Antibody variants against ferrous iron transport protein A

The target is ferrous iron transport protein A from Pasteurellaceae: MQPISLLELKKGQSAVINSILHNPEFGSLDSTVTRRLRDLGFCEKTAITVIAHGFLGSPLAVRLANGAQFSLRAQEAAKIQCCRG

The starting antibody Fv, numbered sequentially along each chain: VH: DVQLQESGPSLVKPSQTLSLTCSVTGDSITNDQWSWIRKFPGNRLEYMGFVKYDGGTDYNPSLKSRISITRDTSKNQYYLDLNSVTTEDTATYYCANMRFGYWGQGTLVTVSA VL: DIVLTQSPATLSVTPGNSVSLSCRASQSIRGELHWYQQKSHESPRLLIKYTSLLLSGIPSRFSGSGSGTDFTLSINSVETEDFGMYFCQQSKSQPYTFGGGTKLEIK

A model of the two together, with the target as the first chain:
Amino acid sequence: MQPISLLELKKGQSAVINSILHNPEFGSLDSTVTRRLRDLGFCEKTAITVIAHGFLGSPLAVRLANGAQFSLRAQEAAKIQCCRG
Amino acid sequence: DVQLQESGPSLVKPSQTLSLTCSVTGDSITNDQWSWIRKFPGNRLEYMGFVKYDGGTDYNPSLKSRISITRDTSKNQYYLDLNSVTTEDTATYYCANMRFGYWGQGTLVTVSA
Amino acid sequence: DIVLTQSPATLSVTPGNSVSLSCRASQSIRGELHWYQQKSHESPRLLIKYTSLLLSGIPSRFSGSGSGTDFTLSINSVETEDFGMYFCQQSKSQPYTFGGGTKLEIK
Repeated sequence: MQPISLLELKKGQSAVINSILHNPEFGSLDSTVTRRLRDLGFCEKTAITVIAHGFLGSPLAVRLANGAQFSLRAQEAAKIQCCRG
Repeated sequence: DVQLQESGPSLVKPSQTLSLTCSVTGDSITNDQWSWIRKFPGNRLEYMGFVKYDGGTDYNPSLKSRISITRDTSKNQYYLDLNSVTTEDTATYYCANMRFGYWGQGTLVTVSA
Repeated sequence: DIVLTQSPATLSVTPGNSVSLSCRASQSIRGELHWYQQKSHESPRLLIKYTSLLLSGIPSRFSGSGSGTDFTLSINSVETEDFGMYFCQQSKSQPYTFGGGTKLEIK
């Protein structure tokens, strides 16, 4: 199964988080962003659903398996790799 | 495959309304946002606006007084109406899903007496 | 309106060489900068969104960088199919303006 970026899911699509990748746009802060995402519940094997998005995908509103909802910037969402189905 | 196709008149007279249809195949328009963009002679691109999943719209402010973008989910089509056109509205008009990079082929609309 | 200034207007290159295209914004757009390619008689093709996020199916020789007001599209080892027009677009605020374009042509 080939993973895709969370940013590429359509409204209403669900997937399972596969990994969180490095994003060089964050520079030295990237590890802090990754840690924050994990603390909020963005973990491997967690179900995630896209519920809304802005122009080209940012901000991206998502809901986790536990019902929690978050708004992600494109650069944050691009770090989250997902597998569908 | 998602495909978009513009249709409508190629010639419109000044002061009339320019009306175009975008027909979408290969995916439903219901849960996404759908844009109109135009390219003027001389390679200048202009973003016109979009309609999104709840029927809400977002328009280029310079066009807000005369633009309307609507959709018909039962026909899987969305539309551009541009009122009170002038010769400065002569352009190639594209329908597009900007987020995923799907564009129609474009249709040239000439505004001329 | 946010003005995007692309330079150079025309860039001549021999295939196999690398190039960089510049887009400068009249005010900060943070990372809300997107790059398109348009070849003769074709529709625009989105290459990169949000400064550096390469769209699926776009060759890895394309990359984007920058922040704030200064942005760069880089093409490593230009291929013959890369010649054409390149436009930047900002999405920080309406109207979502485009730059005037850079023509990439064979030297």

All structures and binding effects here are computed, not measured.

Is the variant with heavy p.Asp27Gln and light p.Tyr96Trp a better binder than the reference, the best design so far?

Result: No, it is predicted to be far poorer. Heavy Asp27 forms a salt bridge with target Lys10, and light Tyr96 rests against target Phe55. The variant cannot be placed reliably, so lost charge and added bulk are only possible explanations.

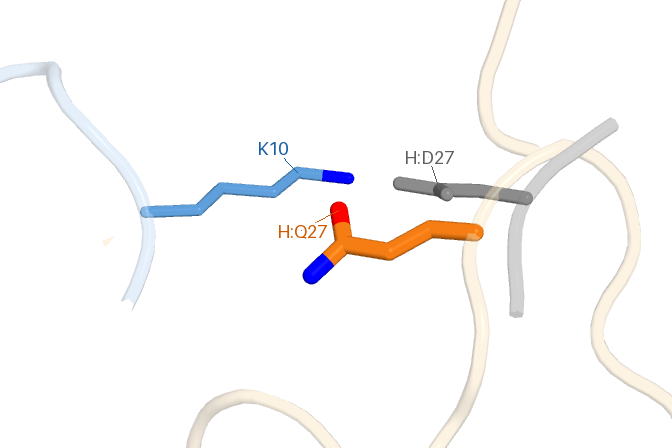
Heavy p.Asp27Gln is overlaid on the earlier pose near target Lys10 (old side chain gray, new orange, target blue). The close-ups each come from a single predicted structure, whose polar contacts are dashed; the text follows the consensus of the predictions, so the two can differ.

Do heavy p.Met98Asp, heavy p.Arg99Ala and light p.Gly31Asp leave binding intact?

Result: Yes, predicted binding improves, making this the reference. Heavy 98 trades packing on target Phe55 for a hydrogen bond to the target Leu56 backbone, and light Asp31 gains a salt bridge with target Arg73. Heavy Ala99 gives up arginine's hydrogen bonds to target Leu7, Leu9 and His53. Acids plausibly suit this basic surface, though no substitution is tested alone.

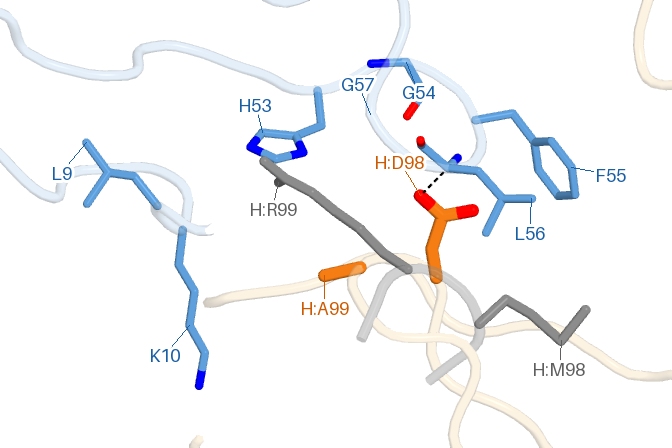
Heavy p.Arg99Ala and p.Met98Asp appear with target Leu9, His53, Phe55 and Leu56.

Claim: light p.Arg30Glu, p.Thr51His and p.Ser91Leu make a better binder. Agree or disagree?

Result: Disagree; predicted binding is far worse, with no dependable pose. Glutamate should relieve light Arg30's repulsion from target Arg73. However, light Thr51 skirts target Glu25 and Gln75, and light Ser91 meets target Phe55, so larger replacements may crowd them.

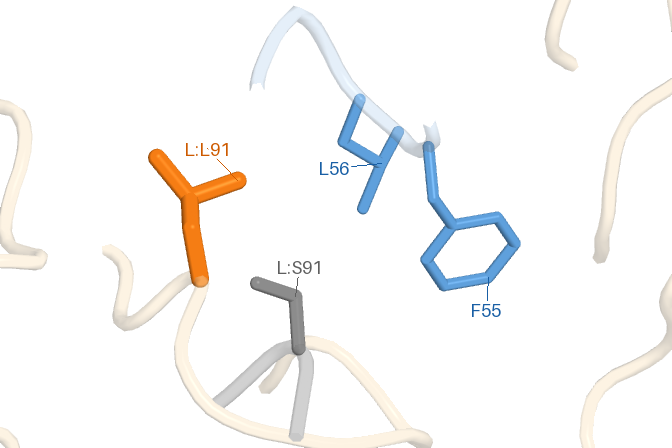
Light p.Ser91Leu appears with target Phe55 and Leu56.

Does the variant with heavy p.Tyr53Thr and light p.Asp31Val outperform the reference?

Result: No, it is modelled as much weaker. Heavy Thr53 still touches target Lys11 but loses tyrosine's contact with target His53. Uncharged light Val31 cannot pair with target Arg73, and light Ser52 and Leu53 lose their hold on target Gln75.

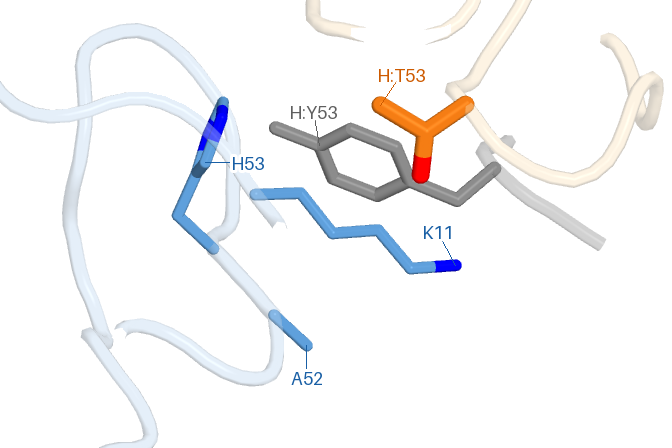
Heavy p.Tyr53Thr appears with target Lys11 and His53.

Does binding survive heavy p.Asn31Ser, light p.Leu53Ile and light p.Lys92Arg?

Result: Yes, it is predicted to improve, and this becomes the reference. Light Ile53, in CDR-L2, keeps leucine's contacts with target Ala74, Gln75 and Ala78 and adds target Leu7, suggesting a better hydrophobic fit. Heavy 31 and light 92 make little or no contact. Elsewhere, heavy Ala99 settles against target His53, while heavy Asp27 and Tyr53 lose their partners.

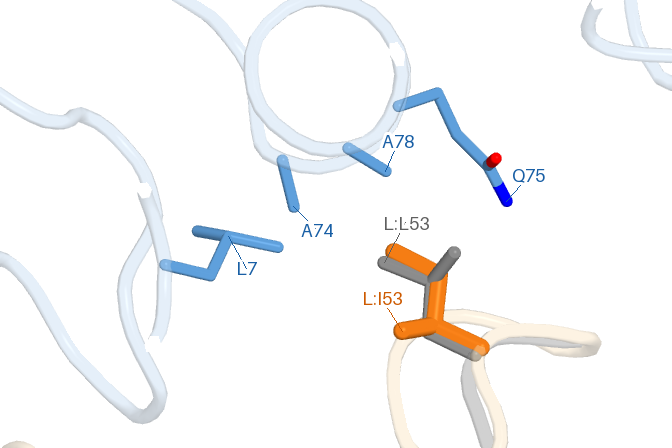
Light p.Leu53Ile appears with target Leu7, Ala74, Gln75 and Ala78.

Claim: heavy p.Asp98Gly, light p.Asp31Tyr and light p.Tyr50Arg strengthen binding. Agree or disagree?

Result: Disagree; computed binding drops sharply, and placement is uncertain. Light Tyr50 lies against target Leu56, Ser58 and Ala74 and hydrogen-bonds to the target Phe55 backbone, a role that flexible, charged arginine probably fills poorly. The variant also removes acids from heavy 98, against target Phe55, and light 31, currently grazing target Gln75.

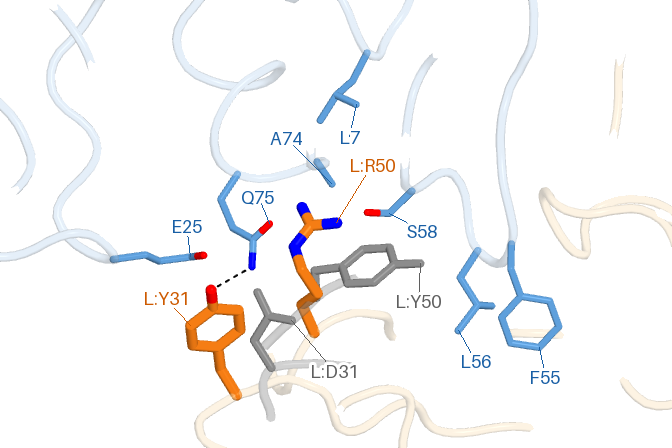
Light p.Tyr50Arg and p.Asp31Tyr appear with target Phe55, Leu56, Ala74 and Gln75.

Is the version with heavy p.Ser31Gly, light p.Tyr50Glu and light p.Tyr96Phe a better binder?

Result: No, it is expected to be far poorer, and no trustworthy pose emerges. Heavy Ser31 only brushes target Lys11, and light 96 keeps a ring that could meet target Phe55. Losing light Tyr50's broad contact is therefore the likeliest cause, though unproven.

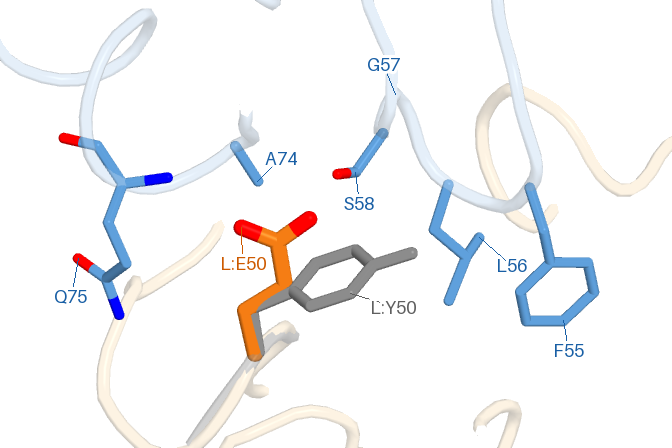
Light p.Tyr50Glu is overlaid on the earlier pose near target Phe55, Leu56 and Ser58.

Do heavy p.Tyr53Glu and light p.Leu54Arg preserve binding?

Result: Yes, the prediction improves, and both pass into the reference. Heavy Tyr53, in CDR-H2, has no lasting contact, whereas glutamate lies along target Lys11 and forms a salt bridge with it. Light 54 stays clear of the target, so charge pairing is the likelier contributor.

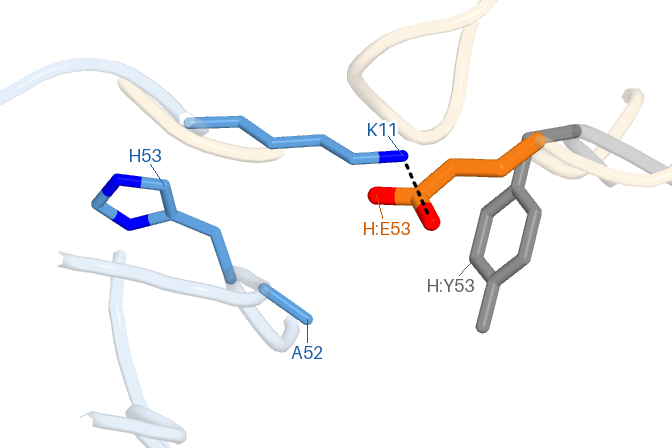
Heavy p.Tyr53Glu appears with target Lys11 and His53.

Claim: heavy p.Gly26Asn, p.Ser31Arg and p.Phe100Ile improve on the reference. Agree or disagree?

Result: Disagree; modelled binding is far worse. In CDR-H3, heavy Phe100 spans target Glu8, Lys10 and His53, while the smaller isoleucine merely grazes target Leu56. Heavy 26 loses its backbone hydrogen bond to target Lys10, and heavy Arg31 finds no partner.

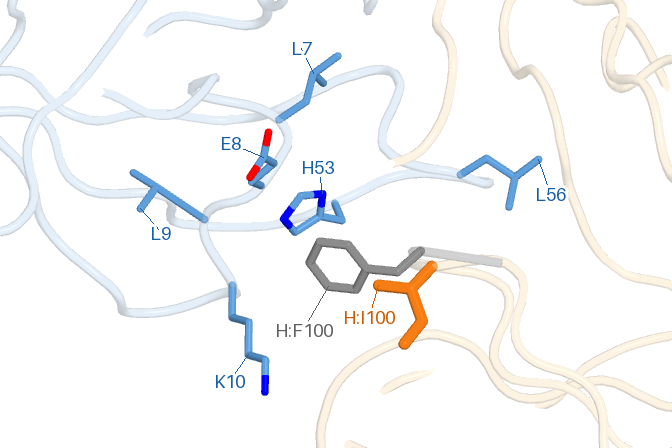
Heavy p.Phe100Ile appears with target Glu8, Lys10, His53 and Leu56.

Do heavy p.Asp98Ile and light p.Tyr96Phe give a better binder?

Result: No, a much poorer one is predicted. Both still meet target Phe55, but heavy 98 loses its backbone hydrogen bond to target Leu56, heavy Ala99 loses one to target Gly57, and heavy Glu53's salt bridge breaks. Contacts gained elsewhere apparently cannot compensate.

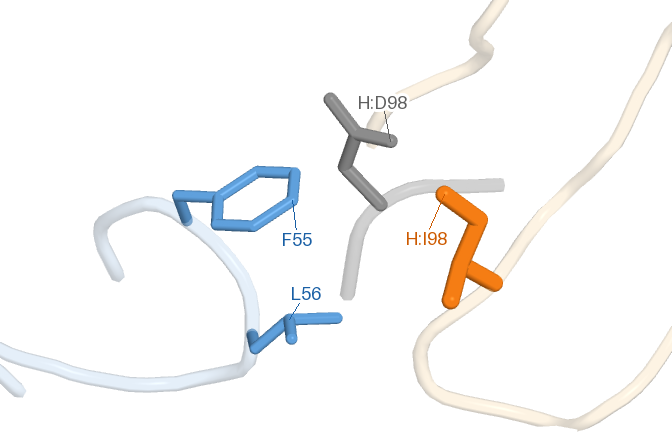
Heavy p.Asp98Ile appears with target Phe55 and Leu56, the old binder overlaid on the new pose.

Do heavy p.Asp27Tyr, heavy p.Gln33Met and light p.Ser56Arg leave binding intact?

Result: No, they are predicted to impair it. Each turns a marginal contact into a firmer one: heavy Tyr27 with target Lys10, heavy Met33 with target His53 through Phe55, and light Arg56 in a salt bridge with target Glu8. Losing heavy Glu53's salt bridge and heavy Asp98's backbone pairing may outweigh these gains.

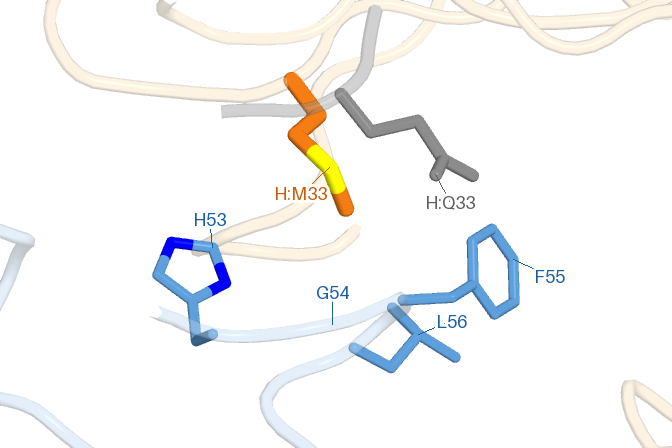
Heavy p.Gln33Met appears with target His53, Gly54 and Phe55.

Claim: heavy p.Thr57Ala and light p.Glu32Asp make a better binder. Agree or disagree?

Result: Disagree; predicted binding is about equal, and the reference stands. Neither position engages the target before or after, which probably explains the tolerance.

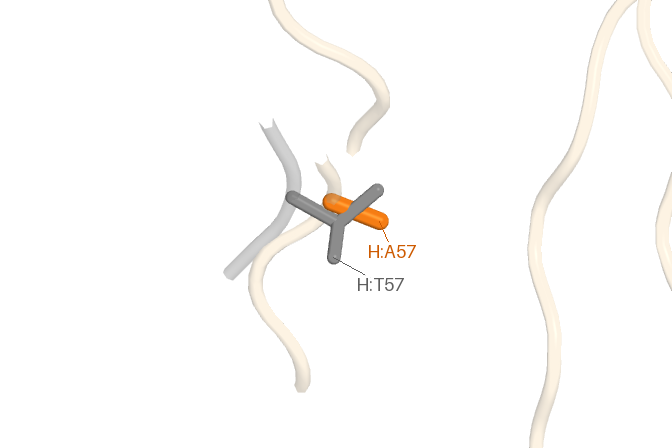
Heavy p.Thr57Ala appears with no target residue close enough to draw.

Does the variant with heavy p.Glu53Asp and p.Ala99Arg outperform the reference?

Result: No, it is computed to be poorer. The shorter heavy Asp53 keeps the salt bridge to target Lys11 but not the packing. Heavy Arg99 hydrogen-bonds to the backbone of target Leu7 and Leu9, yet loses alanine's backbone bond to target Gly57, and heavy Phe100 leaves target His53.

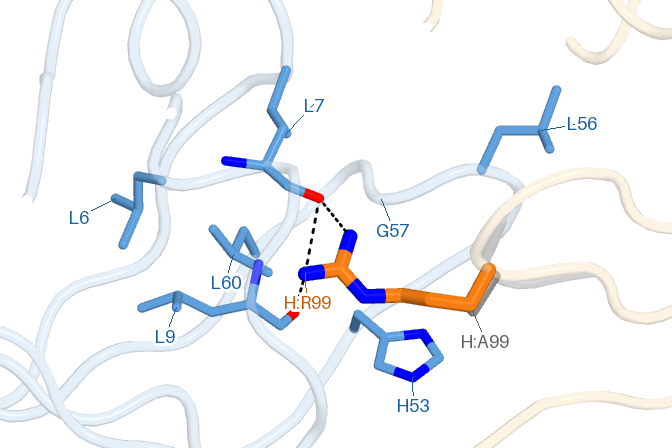
Heavy p.Ala99Arg appears with target Leu7, Leu9, His53 and Gly57.

Does binding survive heavy p.Asp98Tyr, p.Ala99Phe and p.Phe100Trp?

Result: No, it is predicted to suffer greatly. Heavy Tyr98 adds contact with target Gly54, and heavy Phe99 with target Leu9 and Lys10. However, the backbone bond to target Gly57 disappears, and heavy Trp100 retains only target Glu8. These neighboring rings may compete for space.

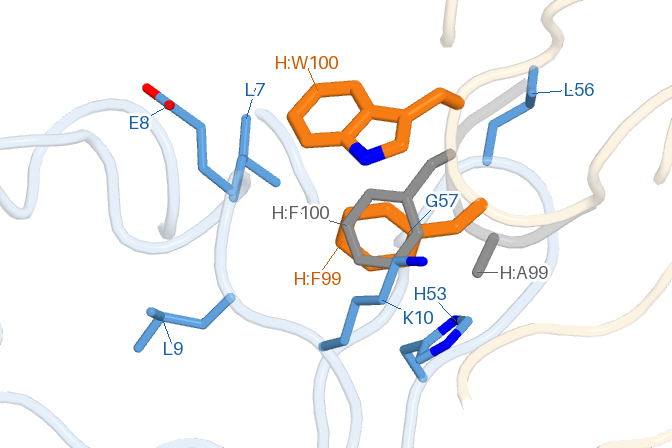
Heavy p.Ala99Phe and p.Phe100Trp appear with target Glu8, Leu9, Lys10 and His53.

Claim: heavy p.Asp27Tyr, p.Ser31Leu and p.Glu53Trp strengthen binding. Agree or disagree?

Result: Disagree; expected binding is far worse, with no reliable placement. Bulky, uncharged groups replace polar residues near target Lys10 and Lys11, plausibly a poor match, and tryptophan cannot reproduce heavy Glu53's salt bridge.

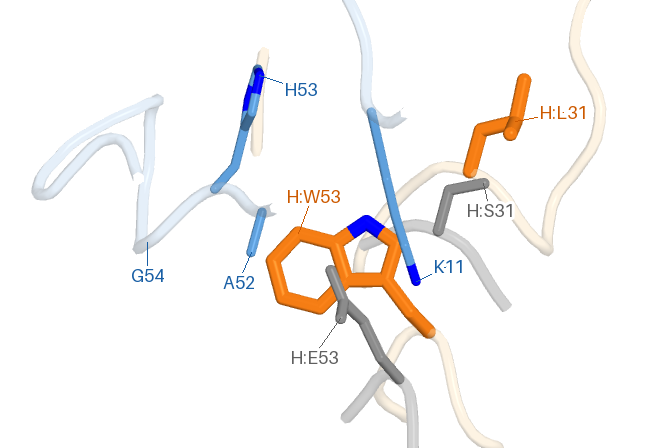
Heavy p.Glu53Trp and p.Ser31Leu appear with target Lys11 and His53.

Is the version with heavy p.Ala99Arg and light p.Arg92Thr a better binder?

Result: No, it is modelled as far poorer. Heavy Arg99 hydrogen-bonds to target Leu9 and His53, but again the backbone bond to target Gly57 and heavy Phe100's contact with target His53 vanish. Light 92 makes no steady contact either way, so arginine's bulk at heavy 99 is the likelier problem.

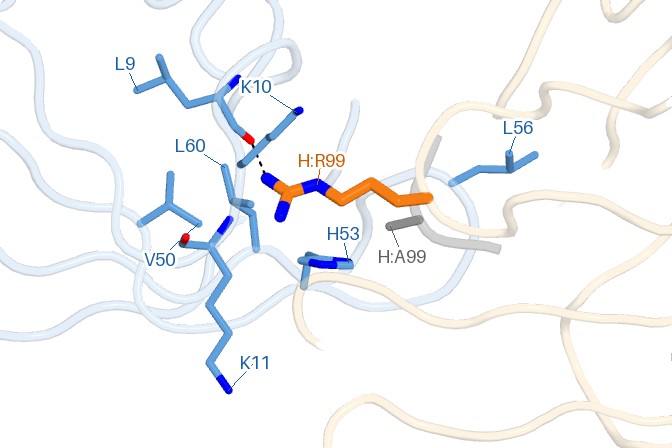
Heavy p.Ala99Arg appears with target Leu9, Lys10 and His53.

The best design carries heavy p.Asn31Ser, p.Tyr53Glu, p.Met98Asp and p.Ala99 in place of arginine, with light p.Gly31Asp, p.Leu53Ile, p.Leu54Arg and p.Lys92Arg. It has a confidently modelled interface and is predicted to bind far better than the start: VH: DVQLQESGPSLVKPSQTLSLTCSVTGDSITSDQWSWIRKFPGNRLEYMGFVKEDGGTDYNPSLKSRISITRDTSKNQYYLDLNSVTTEDTATYYCANDAFGYWGQGTLVTVSA VL: DIVLTQSPATLSVTPGNSVSLSCRASQSIRDELHWYQQKSHESPRLLIKYTSIRLSGIPSRFSGSGSGTDFTLSINSVETEDFGMYFCQQSRSQPYTFGGGTKLEIK

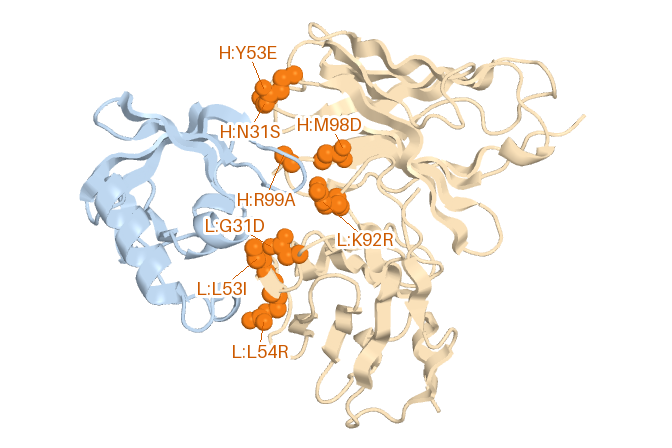
The final complex shows the target in pale blue, the binder in pale orange and changed side chains as orange spheres.

The predictions favor a binder that surrounds the target's Phe55–Leu56 loop, using tyrosines at light 50 and 96 and a small serine at light 91. In CDR-H3, they favor heavy Asp98 and a small Ala99, whose backbones pair with target Leu56 and Gly57, followed by Phe100 across target Glu8, Lys10 and His53. Around this core, they favor heavy Glu53 facing target Lys11, light Asp31 facing target Arg73, and hydrophobic light Ile53 against target Leu7, Ala74 and Ala78.

They argue against enlarging heavy 98 through 100, putting a charge at light 50, removing those acids, or adding contacts at the expense of backbone hydrogen bonds. Because substitutions always come in groups, each single-position preference remains an inference.